# A minibinder against a DUF3037 domain-containing protein

The surface that this binder covers belongs to a bacterial DUF3037 domain-containing protein and is part helix, part loop. The helices present a tryptophan, histidines, glutamates and aliphatic side chains, while an adjoining loop runs through serine, proline, arginine, serine, threonine and valine.

Target sequence: MHTNASFDYAVLRVVPRVERGEFINVGVILLCREKRFLGAKVHVDEQRLRALWPQLDLDAIREHIEAVNRICTGDESAGPIAKLSQSERFHWLTSPRSTVMQTSPVHTGLCTETEALLDRLYHQLVG

Starting minibinder, 63 residues: RPYYFTEEEVRALIPFVLKLAGDDLDDIRRFVKSYIKLDALEGYTDEDIEEAARLFLKFVREQ

Predicted complex (target, then binder):
């Protein structure tokens, strides 16, 4: 019998002009404590992003996305943040920001398979 | 254009500042530099970092 586990997720957003508050969803970050899972699925749709703001620095966006992935895995190249627990790293990633890369509020639900859930959330909310 | 930390943002980061830097201004300054780099924030001068570090220190002392 499979037991549902509680999960938290947030949508990763690009906000090209912070003062305008307009955004495009580019990914999902998912935490499931019971399954020791912290992961993200992200895709940069250059055409959509440039349609919103032609001057957007896509190289900076891609660099930030790589940092998100490193923080999710706890890779040493994430620096001091890598020493924090998965839960703490998720909280870091979803902290309020007034920057080009932001997240949605955190949402909670139940799941049995984390990677399948991440894939479904990504396709429903991003792509 | 410098990014200015809002009060909400500072308060959200205080648990991380306490854990990673404590109440020492030099350590908090290093935390702010690391935060800026990890989030790919650009345009910060050394003066902006110093100002942010002092703001974080103020909130840390309120704990």
């Amino acid at each position: 019998m499979h037991t549902n586990a509680s999960f938290d997720y947030a949508v990763l957003r690009v906000v090209p002009r912070v003062e305008r508050g307009e955004f495009i969803n580019v990914g999902v970050i998912l935490l499931c404590r019971e399954k020791r899972f912290l992961g993200a699925k992200v895709h940069v749709d250059e055409q959509r992003l440039r349609a919103l703001w032609p001057q957007l620095d896509l190289d900076a966006i891609r660099e930030h996305i790589e940092a998100v992935n490193r923080i999710c895995t706890g890779d040493e190249s994430a620096g001091p943040i890598a020493k924090l627990s998965q839960s703490e790293r998720f909280h870091w990633l979803t902290s309020p920001r007034s920057t080009v890369m932001q997240t949605s509020p955190v949402h909670t639900g139940l799941c049995t398979e984390t990677e399948a859930l991440l894939d479904r959330l990504y396709h429903q909310l991003v792509g | 254009r410098p990014y200015y930390f809002t009060e909400e943002e500072v308060r959200a980061l205080i648990p991380f500042v306490l854990k990673l830097a404590g109440d020492d201004l030099d350590d908090i300054r290093r935390f702010v530099k690391s935060y800026i780099k990890l989030d790919a924030l650009e345009g910060y001068t050394d003066e902006d970092i110093e100002e942010a570090a002092r703001l974080f220190l103020k909130f840390v002392r309120e704990q």

All structures and all effects of mutation described here are computed predictions, not measurements. Each round mutates the best design so far and is judged against it.

## 1. Lys19→Asn

Lys19 lies in the binder's first helix. The starting design has no reliably modelled position on the target, so the lysine has no assignable partners. Of the two, the starting design and the Lys19→Asn variant, neither is predicted to be the better binder. The variant also lacks a dependable pose, leaving no contacts to interpret, and Lys19 stays.

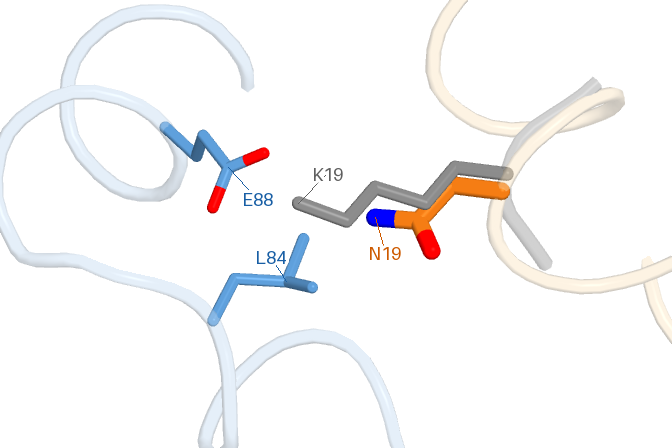
Lys19→Asn, with the old side chain in gray, the new one in orange, and target residues Leu84 and Glu88 in blue. These views use one predicted model apiece and draw its polar contacts as dashes; the discussion ignores those that don't recur across predictions.

## 2. Glu9→Met

Glu9, also in the first helix, likewise has no defined partners. In the Glu9→Met mutant, predicted target binding is greatly enhanced. The binder now takes up a definite position, with Met9 lying against Arg97, Ser98 and Thr99 of the target loop. A flexible, nonpolar side chain can probably cover this loop without the cost of stripping water from a carboxylate. Met9 is carried forward.

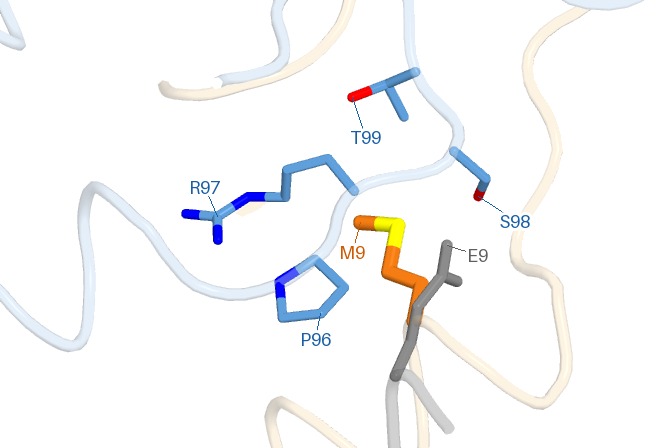
Glu9→Met beside target residues Pro96, Arg97, Ser98 and Thr99.

## 3. Met9→His

Histidine replaces the methionine that rests on the target's Arg97, Ser98 and Thr99. When Met9→His is introduced, the modelled complex is far weaker, and the binder can no longer be placed with confidence. Removing the original negative charge is apparently not enough: a rigid, polar ring may be unable to follow the loop as methionine does. Met9 stays.

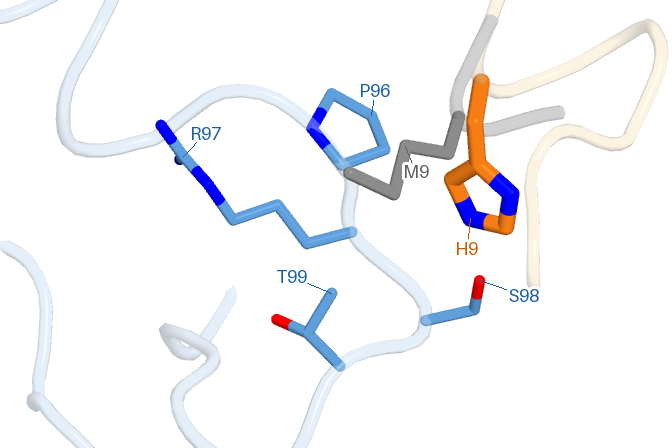
Met9→His with target residues Pro96 through Thr99.

## 4. Tyr3→Lys

Tyr3, in the binder's N-terminal loop, makes no lasting contact with the target. Applied to this binder, Tyr3→Lys is predicted to be detrimental to binding. The lysine only grazes target Ser98, while binder Pro2 gains contact with target Val18, and binder Tyr4 with target Thr99. These contacts do not explain the loss. Tyr3 is retained.

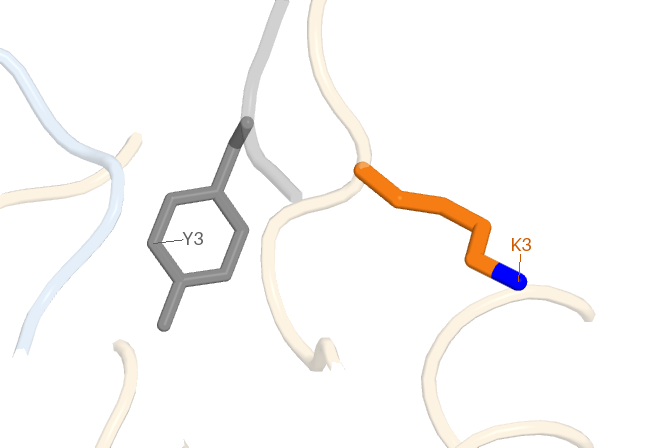
Tyr3→Lys, with the old binder laid onto the new pose and no target residue near enough to draw.

## 5. Ala12→Glu

Ala12, in the binder's first helix, sets its methyl group against target Pro96. The prediction for Ala12→Glu is a large loss of binding, with no reliable pose remaining. A long, charged side chain is probably hard to accommodate where the helix approaches the nonpolar proline ring. The mutation is dropped.

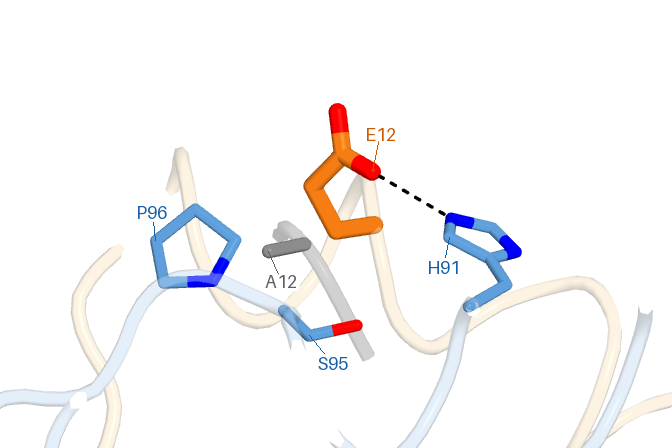
Ala12→Glu near target residues His91, Ser95 and Pro96.

## 6. Ala12→Val

The same alanine facing target Pro96 now becomes valine. Introduced into the binder, Ala12→Val gives a predicted affinity that is severely compromised, and again no convincing placement emerges. Since valine is nonpolar, charge cannot account for both results at this position. Limited room is the simplest shared explanation, although valine's lower helix propensity may contribute. Ala12 stays.

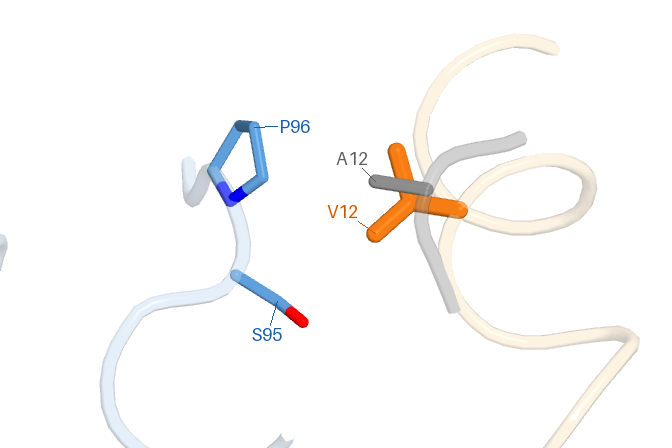
Ala12→Val next to target residues Ser95 and Pro96.

## 7. Asp39→Gln

Asp39, at the end of the binder's second helix, forms a salt bridge with target Arg97. Of the two, the best design so far and the Asp39→Gln variant, the better predicted binder is the former, by a wide margin.

Glutamine hydrogen-bonds to Arg97 and touches target His64. Binder Phe16 gains target Ile81, but binder Thr6 and Met9 lose contacts with target Ser98, including a backbone hydrogen bond from Thr6. A neutral amide seems a poor substitute for a charged partner to the arginine, and Asp39 is kept.

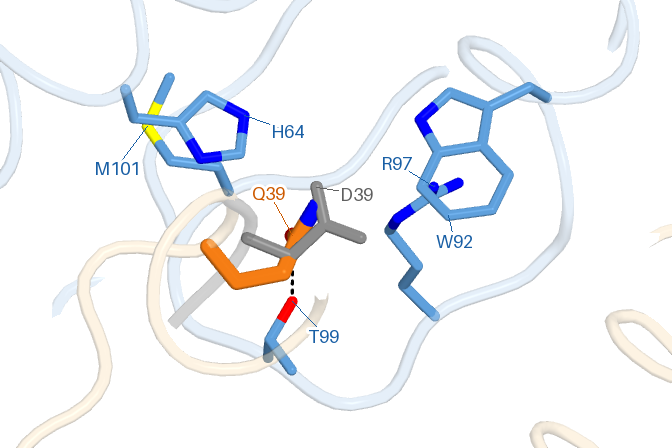
Asp39→Gln among target residues His64, Trp92, Arg97, Thr99 and Met101.

## 8. Phe31→Tyr

Phe31, in the binder's second helix, leans on target Trp92. In the Phe31→Tyr mutant, computed binding is sharply diminished, and the binder's position becomes uncertain. The only addition is a hydroxyl group, which suggests that the ring tip occupies a space too tight or too nonpolar for it. Phe31 remains.

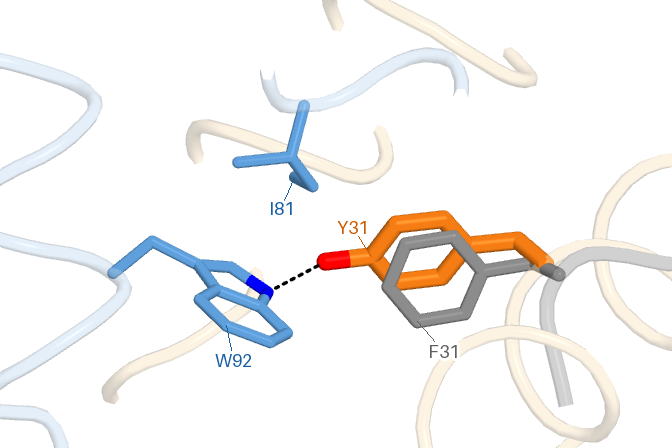
Phe31→Tyr with target residues Ile81 and Trp92.

## 9. Glu8→Ile

Glu8, early in the binder's first helix, lies against target Pro96. When Glu8→Ile is introduced, the complex is predicted to be weaker. Isoleucine makes only glancing contact with the proline, perhaps because its branched chain lacks the reach of glutamate. Greater hydrophobicity need not mean better packing, and Glu8 stays.

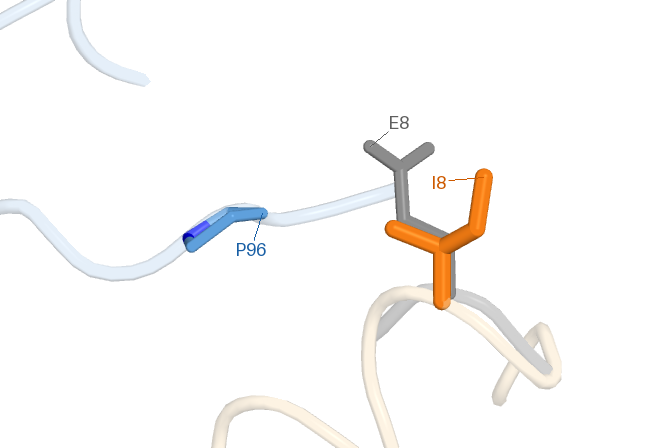
Glu8→Ile beside target residue Pro96.

## 10. Leu41→Trp

Leu41, in the loop after the binder's second helix, touches target Ala60 and Val100. Applied to this binder, Leu41→Trp is predicted to be highly detrimental to binding.

The tryptophan finds no stable partner. Binder Leu38 gains target Ala78 and binder Asp39 gains a backbone hydrogen bond to target His64, but binder Thr6 and Met9 lose their holds on target Ser98 and Thr99, respectively. The indole is probably too bulky for the site and shifts the binder. Leu41 is retained.

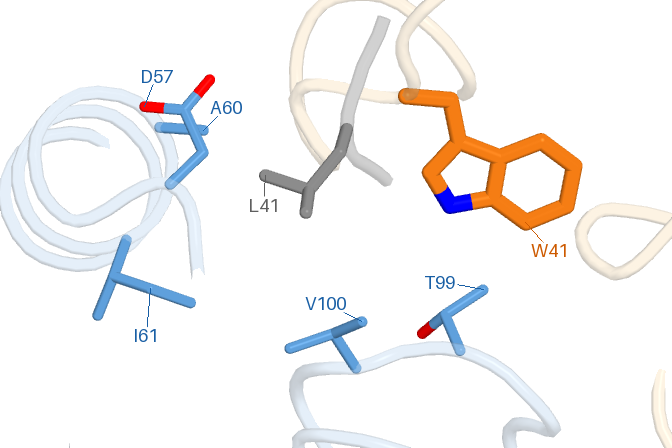
Leu41→Trp with target residues Asp57, Ala60, Ile61, Thr99 and Val100.

## 11. Leu38→His

Leu38, in the binder's second helix, makes a backbone hydrogen bond to target His64. The binding prediction for Leu38→His is essentially no change.

The hydrogen bond, which needs no particular side chain, survives, and this may explain the tolerance. Histidine also meets target Ala67, and binder Leu41 reaches target Thr99, but binder Glu42 comes up against the like charge of target Asp57, possibly offsetting those gains. Leu38 stays.

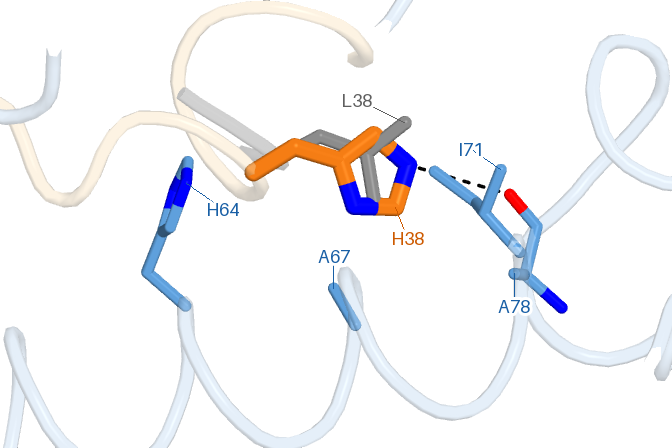
Leu38→His among target residues His64, Ala67, Ile71 and Ala78.

## 12. Tyr35→Met

Tyr35 sits one helical turn from Phe31 in the binder and also contacts target Trp92. Introduced into the binder, Tyr35→Met gives a predicted affinity that is greatly improved.

Methionine touches both Trp92 and Arg97 of the target. Binder Leu38 now settles against target Ile71 and Ala78, and binder Tyr4 against target Thr99. In exchange, binder Thr6 gives up its backbone hydrogen bond to target Ser98, and binder Glu8 and Leu41 leave target Pro96 and Val100, respectively. The slimmer, more pliable side chain probably lets the second helix seat more closely. Met35 is carried forward with Met9.

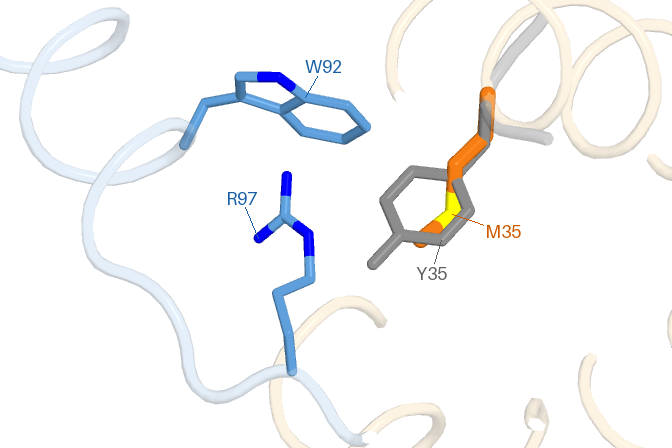
Tyr35→Met beside target residues Trp92 and Arg97.

## 13. Asp39→Phe

In the best design so far, Asp39 pairs with target Arg97 and meets target His64 through both packing and a backbone hydrogen bond. Of the two, this design and the Asp39→Phe variant, the one with aspartate is expected to bind better.

Phenylalanine spreads over the target's His64, Trp92, Arg97 and Thr99, but the salt bridge and hydrogen bond are gone. Elsewhere, contacts are gained at target Ile81 and Glu88 and lost at Val18, Ser98 and Trp92. As with glutamine, the missing charge is the likely cause, and broader packing does not appear to repay it. Asp39 stays.

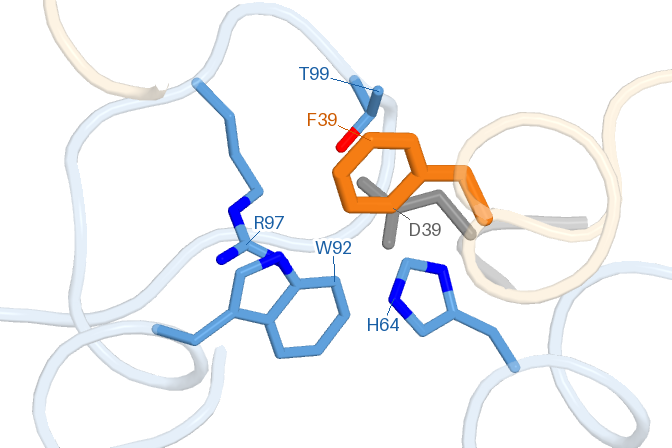
Asp39→Phe with target residues His64, Trp92, Arg97 and Thr99.

## 14. Met9→Glu

Binder Met9, now resting on target Arg97 and Thr99, reverts to the starting residue. In the Met9→Glu mutant, predicted binding is greatly diminished.

Glutamate touches target Arg97 and Ser98 and hydrogen-bonds to the serine's side chain and backbone, while binder Glu8 regains target Pro96. However, binder Tyr4 and Thr6 lose their own hydrogen bonds to Ser98, and Tyr4 leaves target Val18. The carboxylate seems to displace existing bonds while forfeiting methionine's nonpolar cover. Met9 is kept, and matters even with Met35 present.

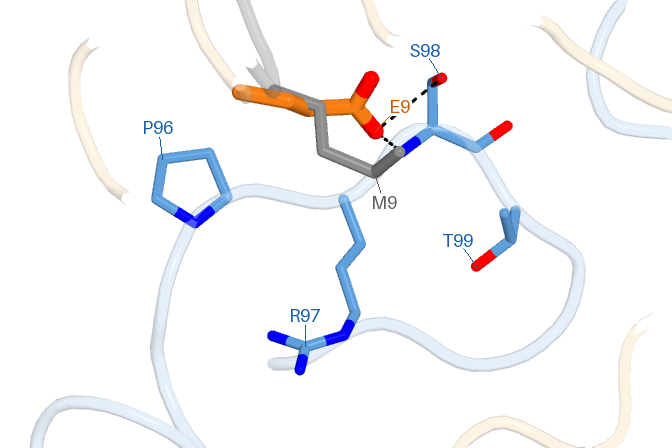
Met9→Glu beside target residues Pro96, Arg97, Ser98 and Thr99.

## 15. Leu41→Ile

Binder Leu41 now lies against target Thr99. When Leu41→Ile is introduced, the modelled complex is about as tight as before. Isoleucine keeps the same contact. Taken with the tryptophan result, this suggests that size matters more here than the position of the branch. Leu41 remains.

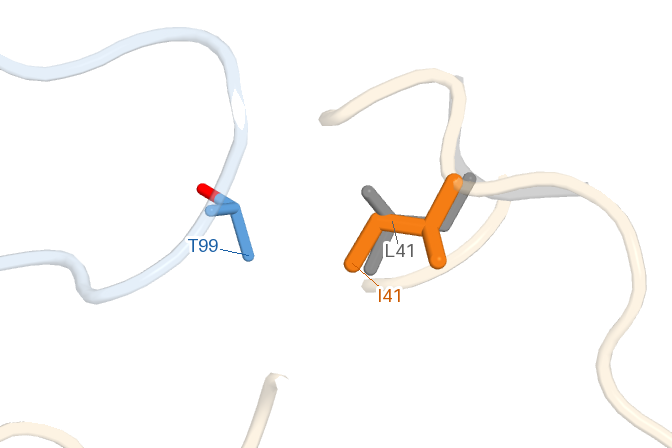
Leu41→Ile next to target residue Thr99.

## 16. Ala40→Val

Ala40, just beyond the binder's second helix, nestles against target Ala60, Glu63 and His64. Applied to this binder, Ala40→Val is predicted to be detrimental to binding. Valine has the same partners, and binder Tyr4 additionally reaches target Val100, so the contacts offer no clear explanation. Crowding or loop strain is possible. Ala40 stays.

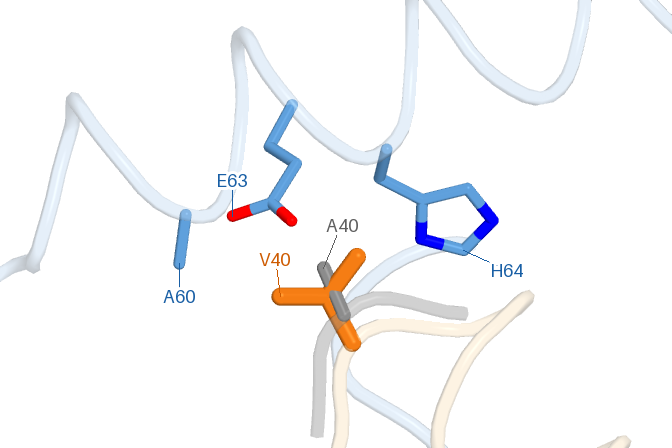
Ala40→Val with target residues Ala60, Glu63 and His64.

## 17. Leu13→Gln

Leu13 extends from the binder's first helix onto target Trp92. The prediction for Leu13→Gln is a large loss of binding.

Glutamine hydrogen-bonds to target Trp92 and Ser95. Other binder residues gain contacts at target Ala67, Ile81 and Leu84, but binder Tyr4 parts from target Val18, and binder Thr6 from target Ser98. The new hydrogen bonds probably cannot compensate for lost nonpolar packing against the indole. Leu13 is retained.

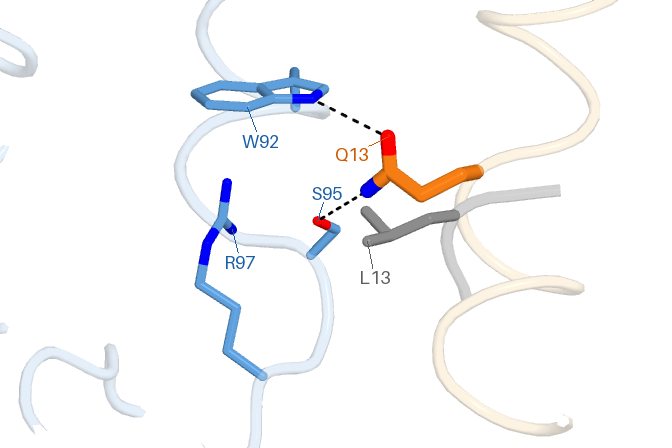
Leu13→Gln near target residues Trp92, Ser95 and Arg97.

## 18. Leu13→Glu

The same leucine on target Trp92 now becomes glutamate. Introduced into the binder, Leu13→Glu gives a computed affinity that is severely compromised, and no trustworthy pose remains. Both replacements point to a need for a nonpolar side chain here, and nearby target Arg97 apparently does not rescue the carboxylate. Leu13 stays.

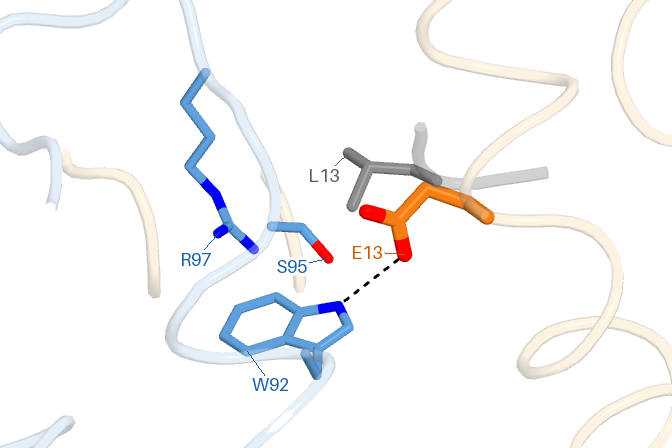
Leu13→Glu with target residues Trp92, Ser95 and Arg97.

## What the target asks of a binder

The best design overall is Glu9→Met + Tyr35→Met, which is predicted to bind far better than the start and has a confidently modelled interface.

Final sequence: RPYYFTEEMVRALIPFVLKLAGDDLDDIRRFVKSMIKLDALEGYTDEDIEEAARLFLKFVREQ

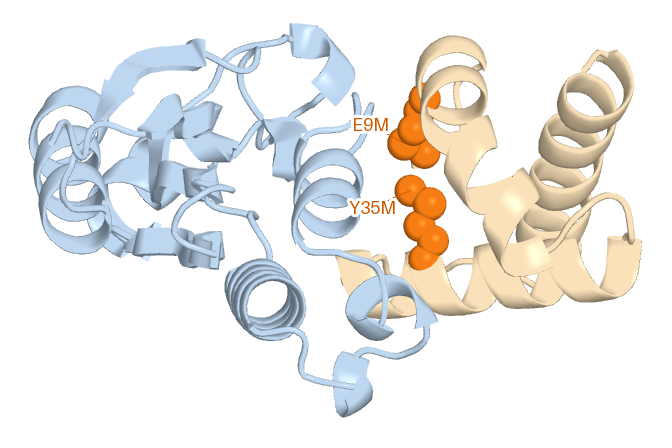
The whole final complex, with the target in pale blue, the binder in pale orange, and the side chains from Glu9→Met + Tyr35→Met as orange spheres.

The predictions favor a nonpolar cluster around target Trp92, supplied by the binder's Leu13, Phe16, Phe31 and Met35, with binder Leu20 and Leu38 extending the cover around target Ile81. They favor flexible methionines at binder positions 9 and 35, both touching target Arg97, and a carboxylate at position 39 to pair with that arginine. Alanine is preferred at position 12, against target Pro96, and at position 40, against the target helix bearing His64.

At the margins of the modelled interface, binder Tyr4 and Thr6 hydrogen-bond to target Ser98, and binder Lys19 forms a salt bridge with target Glu88. Binder position 41 accepts leucine or isoleucine, and position 38 tolerates histidine, at least while position 35 is tyrosine. Binder Tyr3 and Glu8 fare better than the replacements tried, although neither is a steady contact in the final complex.

The predictions argue against polar side chains at binder positions 9 and 13, a hydroxyl on the ring at 31, added bulk at 12, 40 and 41, and loss of the charge at 39. On this surface, extra contacts and hydrogen bonds are not expected to help when they cost the nonpolar fit or the salt bridge to target Arg97.